# Designing a minibinder against Brevibacillus GreA

The target was the transcription elongation factor GreA from Brevibacillus, or possibly one domain of it.

Target sequence: MNHRTMDATREQLIKQLVFFDEQYSLFFDHYVRDYGKEKQTVDTLIKRYRDTLEDILAKDDGALSESLQSVALLGSSVHVRFEEDGYEELFTVVFPTDIDPDQNRISFLSPIGRQLLLSAPHESIVLESPAGRQSVQIGEVRFAYRGGFPSTKEGL

The site spanned several strands and neighbouring loops, where aromatic, aliphatic and proline side chains lay among acidic ones.

The starting minibinder had 83 residues: MSEKVIRRPRKLLRSARFLPREERELVEEVLDNPDKTLTREELSRVVQDIRRIKFGPEAPDEPLTEEEYREILREIAEARRRR

Backbone model:
């Protein structure tokens, strides 16, 4: 790699892990304040996400690069194919401050985004939304967006 | 978030697949019936629901301006002709 690209990726993933380890209570109070019944679901998702980041960051650069194509992280693009009609959409799952409708960057806290985080290529999942249950196939996953991640206390 | 989902009316129609059944049927009824329309308030609620469901609670939730409302009505009329 020019190892500068993979070093920047490790630095981004380390910033994510440090944020969730150090700022979890503040994050939860600030971003999940109206989700009382869903609080446990988001707490479980963030625990799984932290464990996944620790496992990926323990790898060498080759295995880490393969992991970026094997599981959807914050910053990953995720190709989704709806099985009923074959409609396809590419989402990028991001932290809430980085939502961008024009680039289809969706928060991992949205009903759609939370179900795409940690998904894998070729996985079949049932997306649940206010429209009901829709079967989808996950296609390619890529770590595509490296834009701003909030700094800790100041980036609320 | 200067660029709002509603500035792209075609994205509204594609995103209707995520709406609760009543709102999806309301959008579809307007597409099927040239005598039907949505008020600015009704269409603002539809857009606000799409923002929350798809993009998340931090997405902008301002109601439509009059210009945005008219753009979406124009896109609905265009979609009727393509059906």
């Amino acid at each position: 790699m020019n190892h500068r690209t993979m070093d920047a990726t490790r630095e981004q993933l380390i910033k994510q892990l440090v944020f969730f380890d150090e700022q979890y209570s503040l994050f939860f109070d600030h971003y999940v304040r109206d989700y009382g019944k869903e609080k446990q679901t988001v707490d479980t998702l963030i625990k799984r996400y932290r464990d996944t980041l620790e496992d990926i960051l323990a790898k060498d650069d080759g295995a880490l690069s393969e992991s970026l194509q094997s599981v959807a992280l914050l910053g990953s693009s995720v190709h989704v194919r709806f099985e009923e009609d074959g409609y396809e959409e590419l989402f990028t799952v991001v932290f809430p401050t980085d939502i961008d409708p024009d680039q289809n960057r969706i928060s991992f806290l949205s009903p759609i985004g939370r179900q795409l985080l940690l998904s894998a290529p070729h996985e079949s999942i049932v997306l649940e939304s206010p429209a009901g249950r829709q079967s989808v196939q996950i296609g390619e996953v890529r770590f595509a967006y490296r834009g701003g991640f909030p700094s800790t206390k100041e980036g609320l | 978030m200067s660029e709002k989902v509603i500035r792209r009316p075609r994205k509204l129609l594609r995103s209707a697949r995520f709406l609760p059944r009543e709102e999806r049927e309301l959008v579809e009824e307007v597409l099927d019936n040239p005598d039907k329309t949505l008020t600015r308030e009704e269409l603002s609620r539809v857009v606000q629901d799409i923002r929350r469901i798809k993009f998340g609670p931090e997405a902008p939730d301002e109601p439509l301006t009059e210009e945005e409302y008219r753009e979406i009505l124009r896109e609905i009329a265009e979609a009727r002709r393509r059906r």

Every structure and binding effect described here was predicted by computation, and none was measured. In each round, a script made substitutions in the parent sequence, meaning the best binder design up to that point.

## Round 1

F18->M and F55->I replaced two binder phenylalanines. F18, in helix 1, had packed against target F82, F91 and I112, and F55, in helix 3, against target I99, P101 and I106. The predicted verdict was greatly reduced binding. The variant could not be placed reliably on the target. Probably at least one ring was an anchor, though the pair did not reveal which.

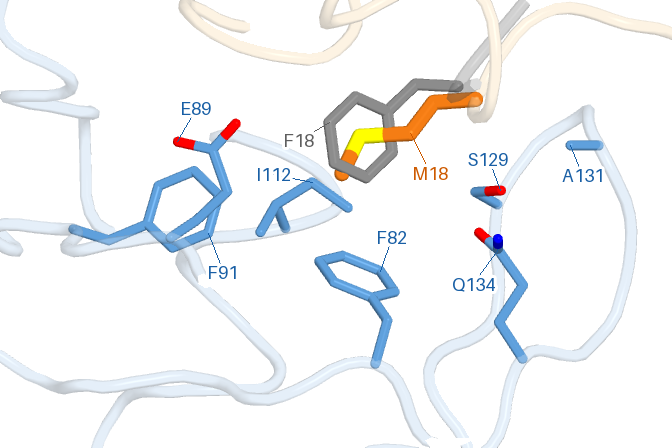
F18->M, with the old side chain gray, the new one orange, and target residues including F82, F91 and I112 blue. Dashes in these pictures mark polar contacts in a single prediction; some don't hold up in repeat predictions, and the text doesn't count them.

## Round 2

K4->E and R14->D reversed two binder charges. Loop residue K4 had no stable contact, and R14 in helix 1 only grazed target Y87. Following these substitutions, the binder was predicted to bind more tightly, and it became the parent sequence. E4 stayed free, D14 packed against target Y87, and binder R17 gained a backbone hydrogen bond to target Q134. Helix 1 may have seated better, but neither substitution was tested alone.

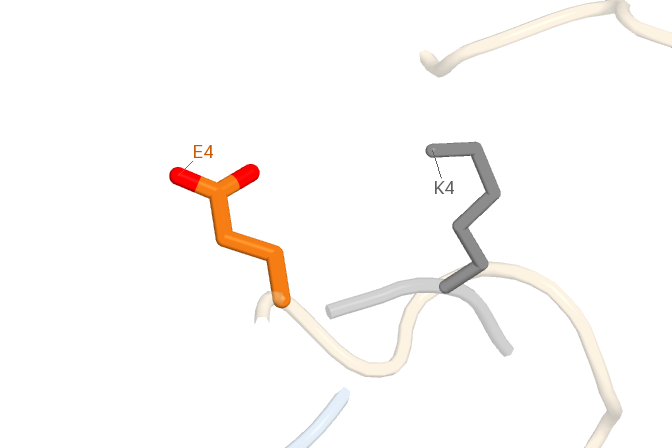
K4->E, with the old binder laid onto the new pose and no target residue near enough to draw.

## Round 3

The substitutions were K54->F in helix 3 and E58->A in the following loop. K54 had formed a salt bridge with target E89 and contacted F91 and S110, while E58 lay against target Y31 and P96. The computed consequence was much weaker binding. The pose shifted, F54 moved onto target P101 and I106, and A58 kept only Y31. Losing the charge pair plausibly helped displace the binder.

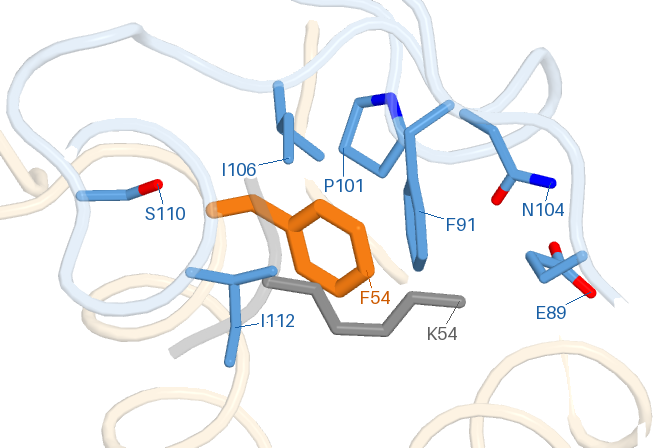
K54->F among target residues including E89, F91, P101 and I106.

## Round 4

F18->Y was paired with E58->T. F18 had rested on target F82 and I112, and E58 on target Y31 and P96. Set against the parent sequence, the variant was predicted to bind about equally, and it was not kept. Y18 preserved the ring's packing and added a hydrogen bond to target E89, while T58 touched only target Y31. The hydroxyl appeared to fit, although opposing effects could have cancelled.

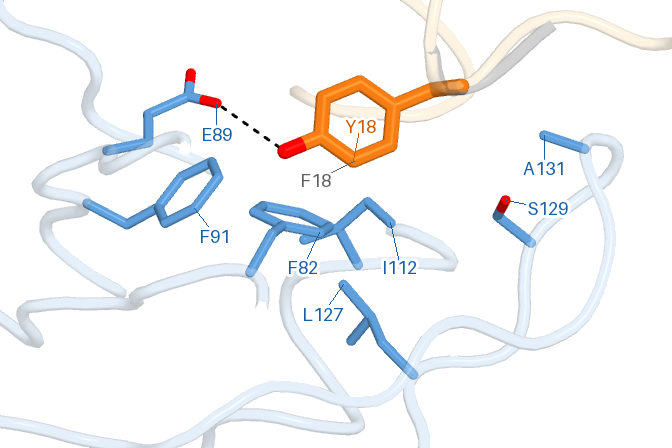
F18->Y with target residues including F82, E89 and I112.

## Round 5

F55->R changed a binder residue that had nestled among target I99, P101, N104, R105 and I106, its backbone bonded to that of S107. For predicted binding, the substitution was very harmful. No dependable bound arrangement emerged. A flexible, charged side chain was probably a poor replacement for a ring covering isoleucine and proline surfaces.

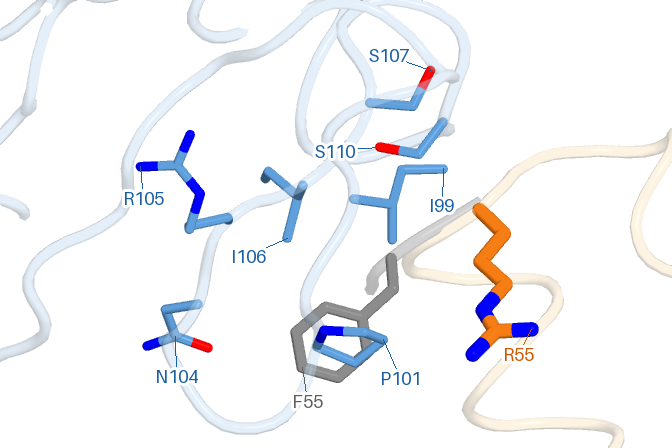
F55->R with target residues including I99, P101, I106 and S107.

## Round 6

R17->V altered helix 1, where the arginine had lain against target F82 and Y87, formed a salt bridge with D85 and made a backbone hydrogen bond to Q134. The modelled verdict was sharply reduced binding. The binder's placement became uncertain. Valine presumably lacked the reach and charge to serve this patch, and its branched shape also suits helices poorly.

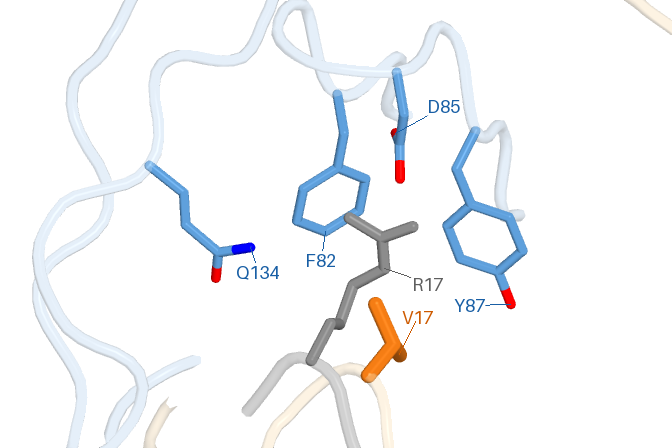
R17->V beside target F82, D85, Y87 and Q134.

## Round 7

E28->D in helix 2 accompanied E58->A. E28 had no lasting contact, whereas E58 had touched target Y31 and P96. After these substitutions, the binder was expected to bind less tightly. D28 remained free, A58 lost target P96, and binder R17 lost its bond to target Q134. Reduced loop packing may have contributed, but the round 4 variant had lost the same contacts without a net penalty.

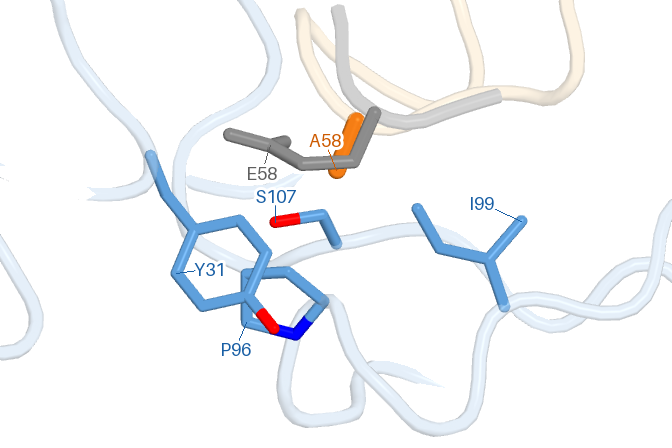
E58->A beside target Y31, P96, I99 and S107.

## Round 8

I6->M and P20->I changed two binder loops. I6 had no regular partner, and P20 had rested on target P130. The predicted consequence was weakened binding. M6 brushed target P101, I20 still met target P130, and binder I53 gained contact with target I112. These contacts did not explain the decline. One possibility was that proline's rigidity had helped shape the loop after helix 1.

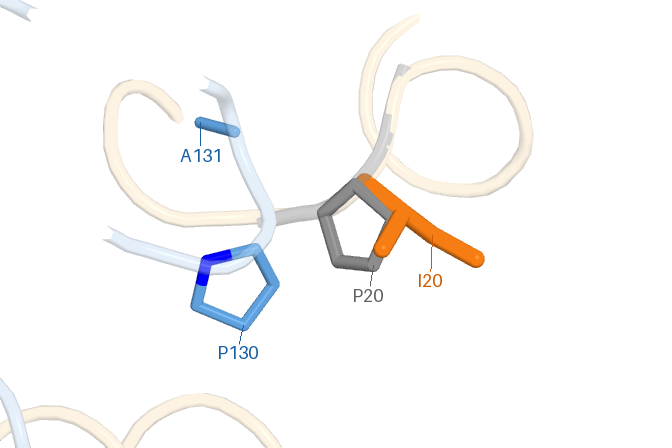
P20->I beside target P130 and A131.

## Round 9

I53->M lengthened a helix 3 side chain that had packed against target P130. Compared with the parent sequence, the variant was computed to bind more weakly. M53 spread across target P111, I112, S129 and P130 and made a backbone hydrogen bond to S110, but binder F55 lost its backbone bond to target S107. The longer side chain may have gained its contacts at the expense of its neighbour's fit.

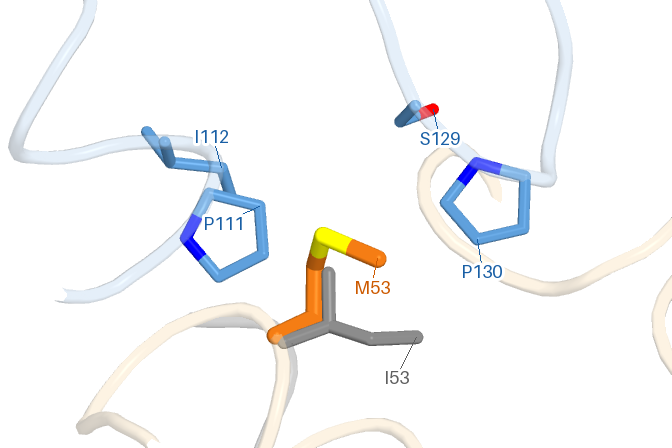
I53->M beside target P111, I112, S129 and P130.

## Round 10

R17->A, F18->Y and L19->A changed the end of helix 1 and the adjoining loop. R17 had engaged target F82, D85, Y87 and Q134, F18 had met target F82, I112 and A131, and L19 had skimmed target P130 and A131. For modelled binding, the combination was severely harmful. No trustworthy complex was obtained. Given rounds 4 and 6, removal of the arginine was the likeliest cause.

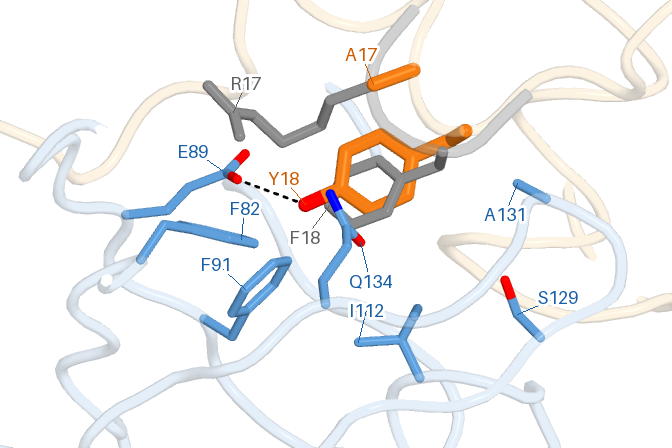
F18->Y and R17->A with target residues including F82, E89, I112 and Q134.

## Round 11

The substitutions were K11->Q in helix 1, A59->L in a loop and R70->E in helix 4. Of the old residues, only A59 had a steady contact, with target I99. The predicted verdict was improved binding, and all three entered the parent sequence. Q11 hydrogen-bonded to the backbone of target P101, L59 lay on target I99, and E70 stayed free. Binder D14, R17 and F18 gained hydrogen bonds to target Y87, Q134 and S129, respectively. Both the new bonds and leucine's larger nonpolar surface could have helped.

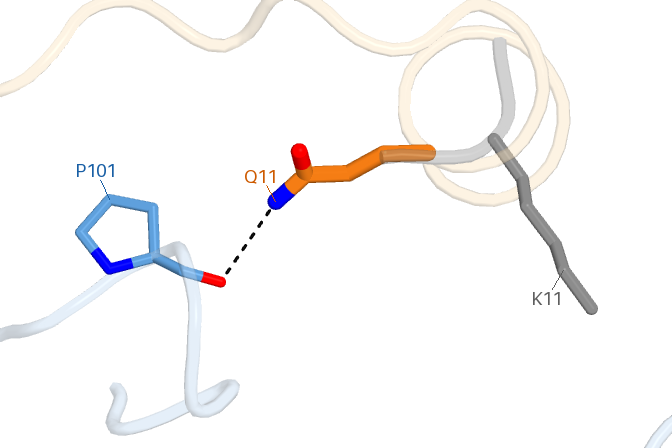
K11->Q beside target P101.

## Round 12

S2->L came with two reversals, L59->A and E70->R. L59 had covered target I99, while S2, near the binder's N terminus, and E70 had no stable partners. Following these substitutions, the binder was predicted to hold the target less tightly. None of the new residues made steady contact, and binder R17 lost its recently gained bond to target Q134. This suggested a role for the leucine without isolating it.

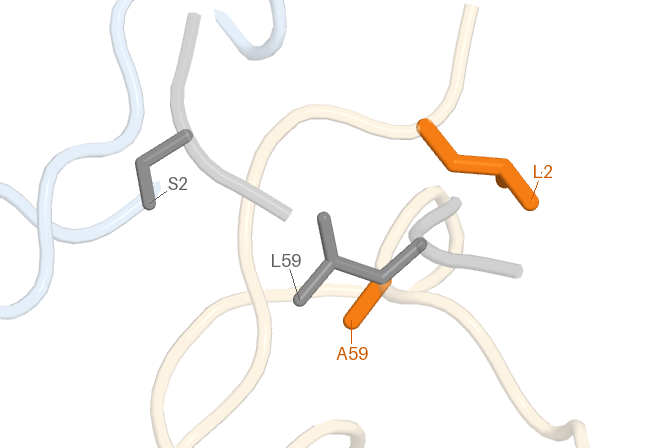
S2->L and L59->A, with the old binder laid onto the new pose and no target residue near enough to draw.

## Round 13

L19->V shortened a binder loop residue that had only brushed target P130 and A131. The computed consequence was strengthened binding, and the substitution joined the parent sequence. V19 touched the same residues just as lightly, so the contacts offered no explanation.

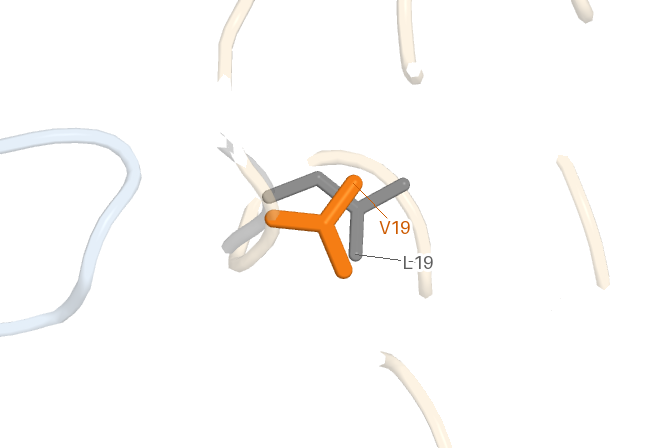
L19->V, with no target residue near enough to draw.

## Round 14

D14->R, R51->Y and E58->Y were made together. D14 had packed against target Y87, E58 had met target Y31 and P96, and R51 in helix 3 had been free. Relative to the parent sequence, the variant was predicted to bind far more weakly. R14 made only glancing contacts, Y51 reached target P101, and Y58 added target I99. Meanwhile binder L59 lost target I99, and binder F55 lost its backbone bond to target S107. The tyrosines may have crowded their neighbours, and undoing part of round 2 may also have hurt.

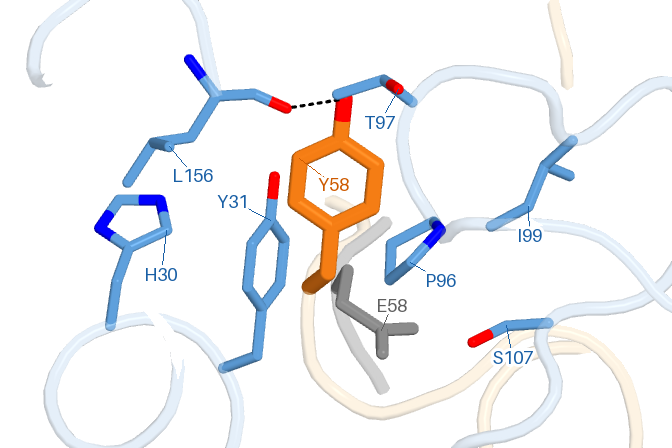
E58->Y with target residues including Y31, P96 and I99.

## Round 15

R17->F and I53->Y put rings into helices 1 and 3. R17 had engaged target F82, D85, Y87 and Q134, and I53 had met target P130 and the backbone of I112. For predicted binding, the pair was very harmful. F17 lay against target D85 and Q134, without the salt bridge or the packing on F82 and Y87. Y53 made broad contact, including target P111 and E128, but binder R8, Q11 and F18 each lost an interaction. The added bulk apparently could not replace the arginine's chemistry.

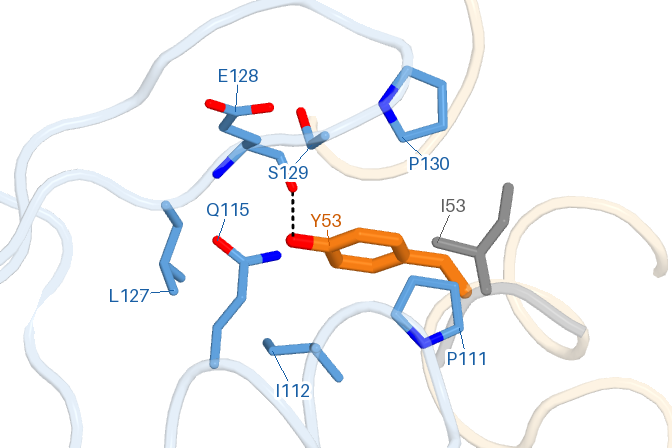
I53->Y with target residues including P111, I112, E128 and P130.

## Round 16

D14->F, E58->Y and D61->Y exchanged binder acids for aromatics. D14 had touched target Y87, E58 had touched target Y31 and P96, and loop residue D61 had no steady partner. The computed verdict was greatly reduced binding. F14 scarcely reached Y87, Y58 kept only Y31, and Y61 found no partner. Binder Q11, F18 and F55 each lost a hydrogen bond, which suggested a loosening across the interface.

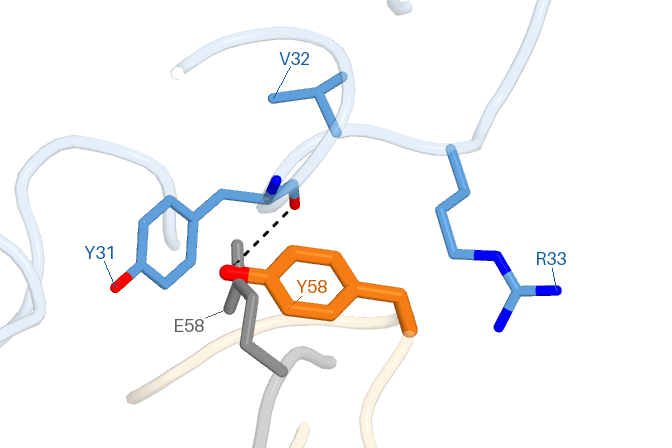
E58->Y beside target Y31, V32 and R33, with the old binder laid onto the new pose.

## Round 17

R17->K exchanged one positive side chain for another at the binder position facing target F82, D85, Y87 and Q134. Following this substitution, the binder was expected to bind less tightly. K17 retained the packing, the salt bridge and the backbone bond, but lacked arginine's additional hydrogen bond to Q134. Binder R8, Q11 and D14 also lost contacts. Charge seemed to supply only part of what the flat, hydrogen-bonding guanidinium group offered.

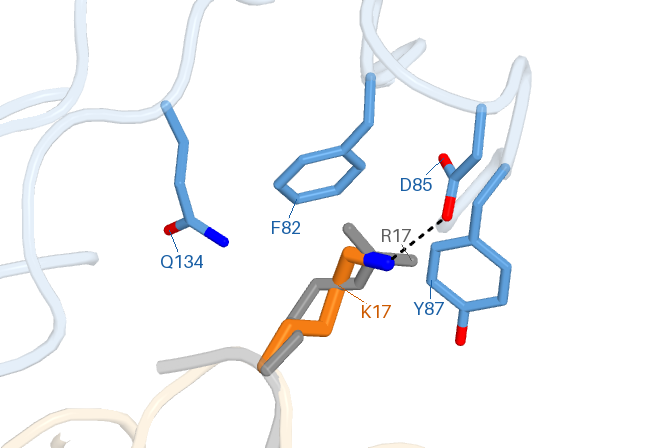
R17->K beside target F82, D85, Y87 and Q134.

## Round 18

D61->W replaced a binder loop residue with no persistent target contact. The predicted consequence was weakened binding. W61 likewise found no stable partner, while binder R8 lost its salt bridge to target D102 and binder F18 lost its packing on target F91. The effect was presumably indirect, perhaps acting through loop shape or charge.

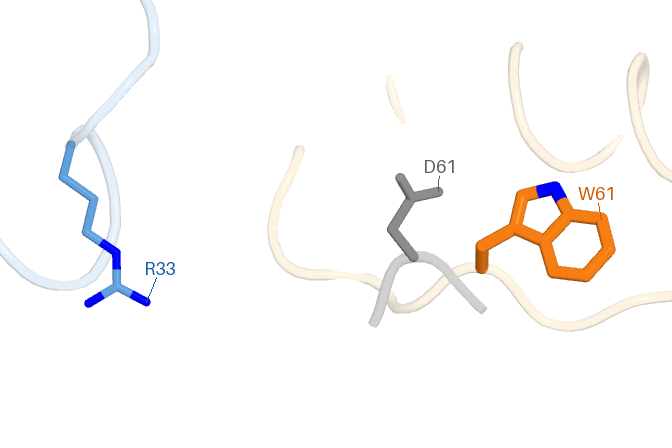
D61->W beside target R33.

## The resulting design

The best design came from round 13 and carried K4->E, K11->Q, R14->D, L19->V, A59->L and R70->E. It was predicted to bind far better than the starting design, and its interface was modelled with confidence.

Final sequence: MSEEVIRRPRQLLDSARFVPREERELVEEVLDNPDKTLTREELSRVVQDIRRIKFGPELPDEPLTEEEYEEILREIAEARRRR

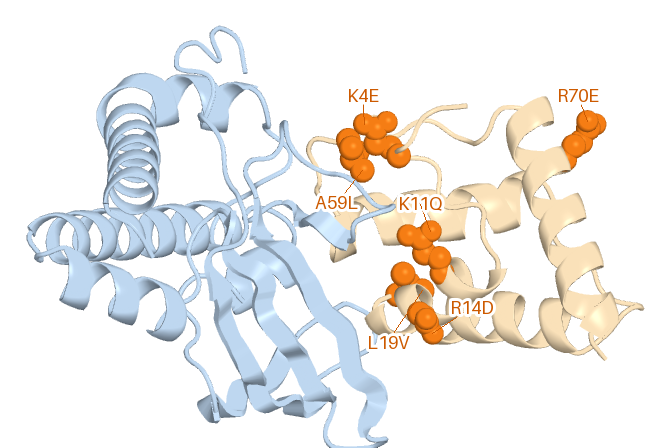
The whole final complex, with the target pale blue, the binder pale orange, and side chains that differ from the start as orange spheres.

## What this target wanted from a binder

The predictions most clearly favored two binder anchors. Arginine at position 17 paired with target D85 while lying against F82 and Y87, and even lysine fell short there. Phenylalanine at position 55 covered target I99, P101 and I106. Combined substitutions also supported an aromatic ring at binder position 18, against target F82 and I112, and lysine at position 54, opposite target E89.

Around these anchors, the predictions preferred isoleucine to methionine at binder position 53 and valine to leucine at 19. With less certainty, because they were changed in groups, they favored binder Q11 for hydrogen bonding, D14 beside target Y87, a rigid P20, and E58 and L59 for loop packing.

The predictions argued against shortening binder R17, putting a charge in place of F55, or replacing the binder's acids at 14, 58 and 61 with bulky aromatics. Extra contacts from a larger side chain were a poor guide to predicted binding, since they often came with the loss of established interactions elsewhere.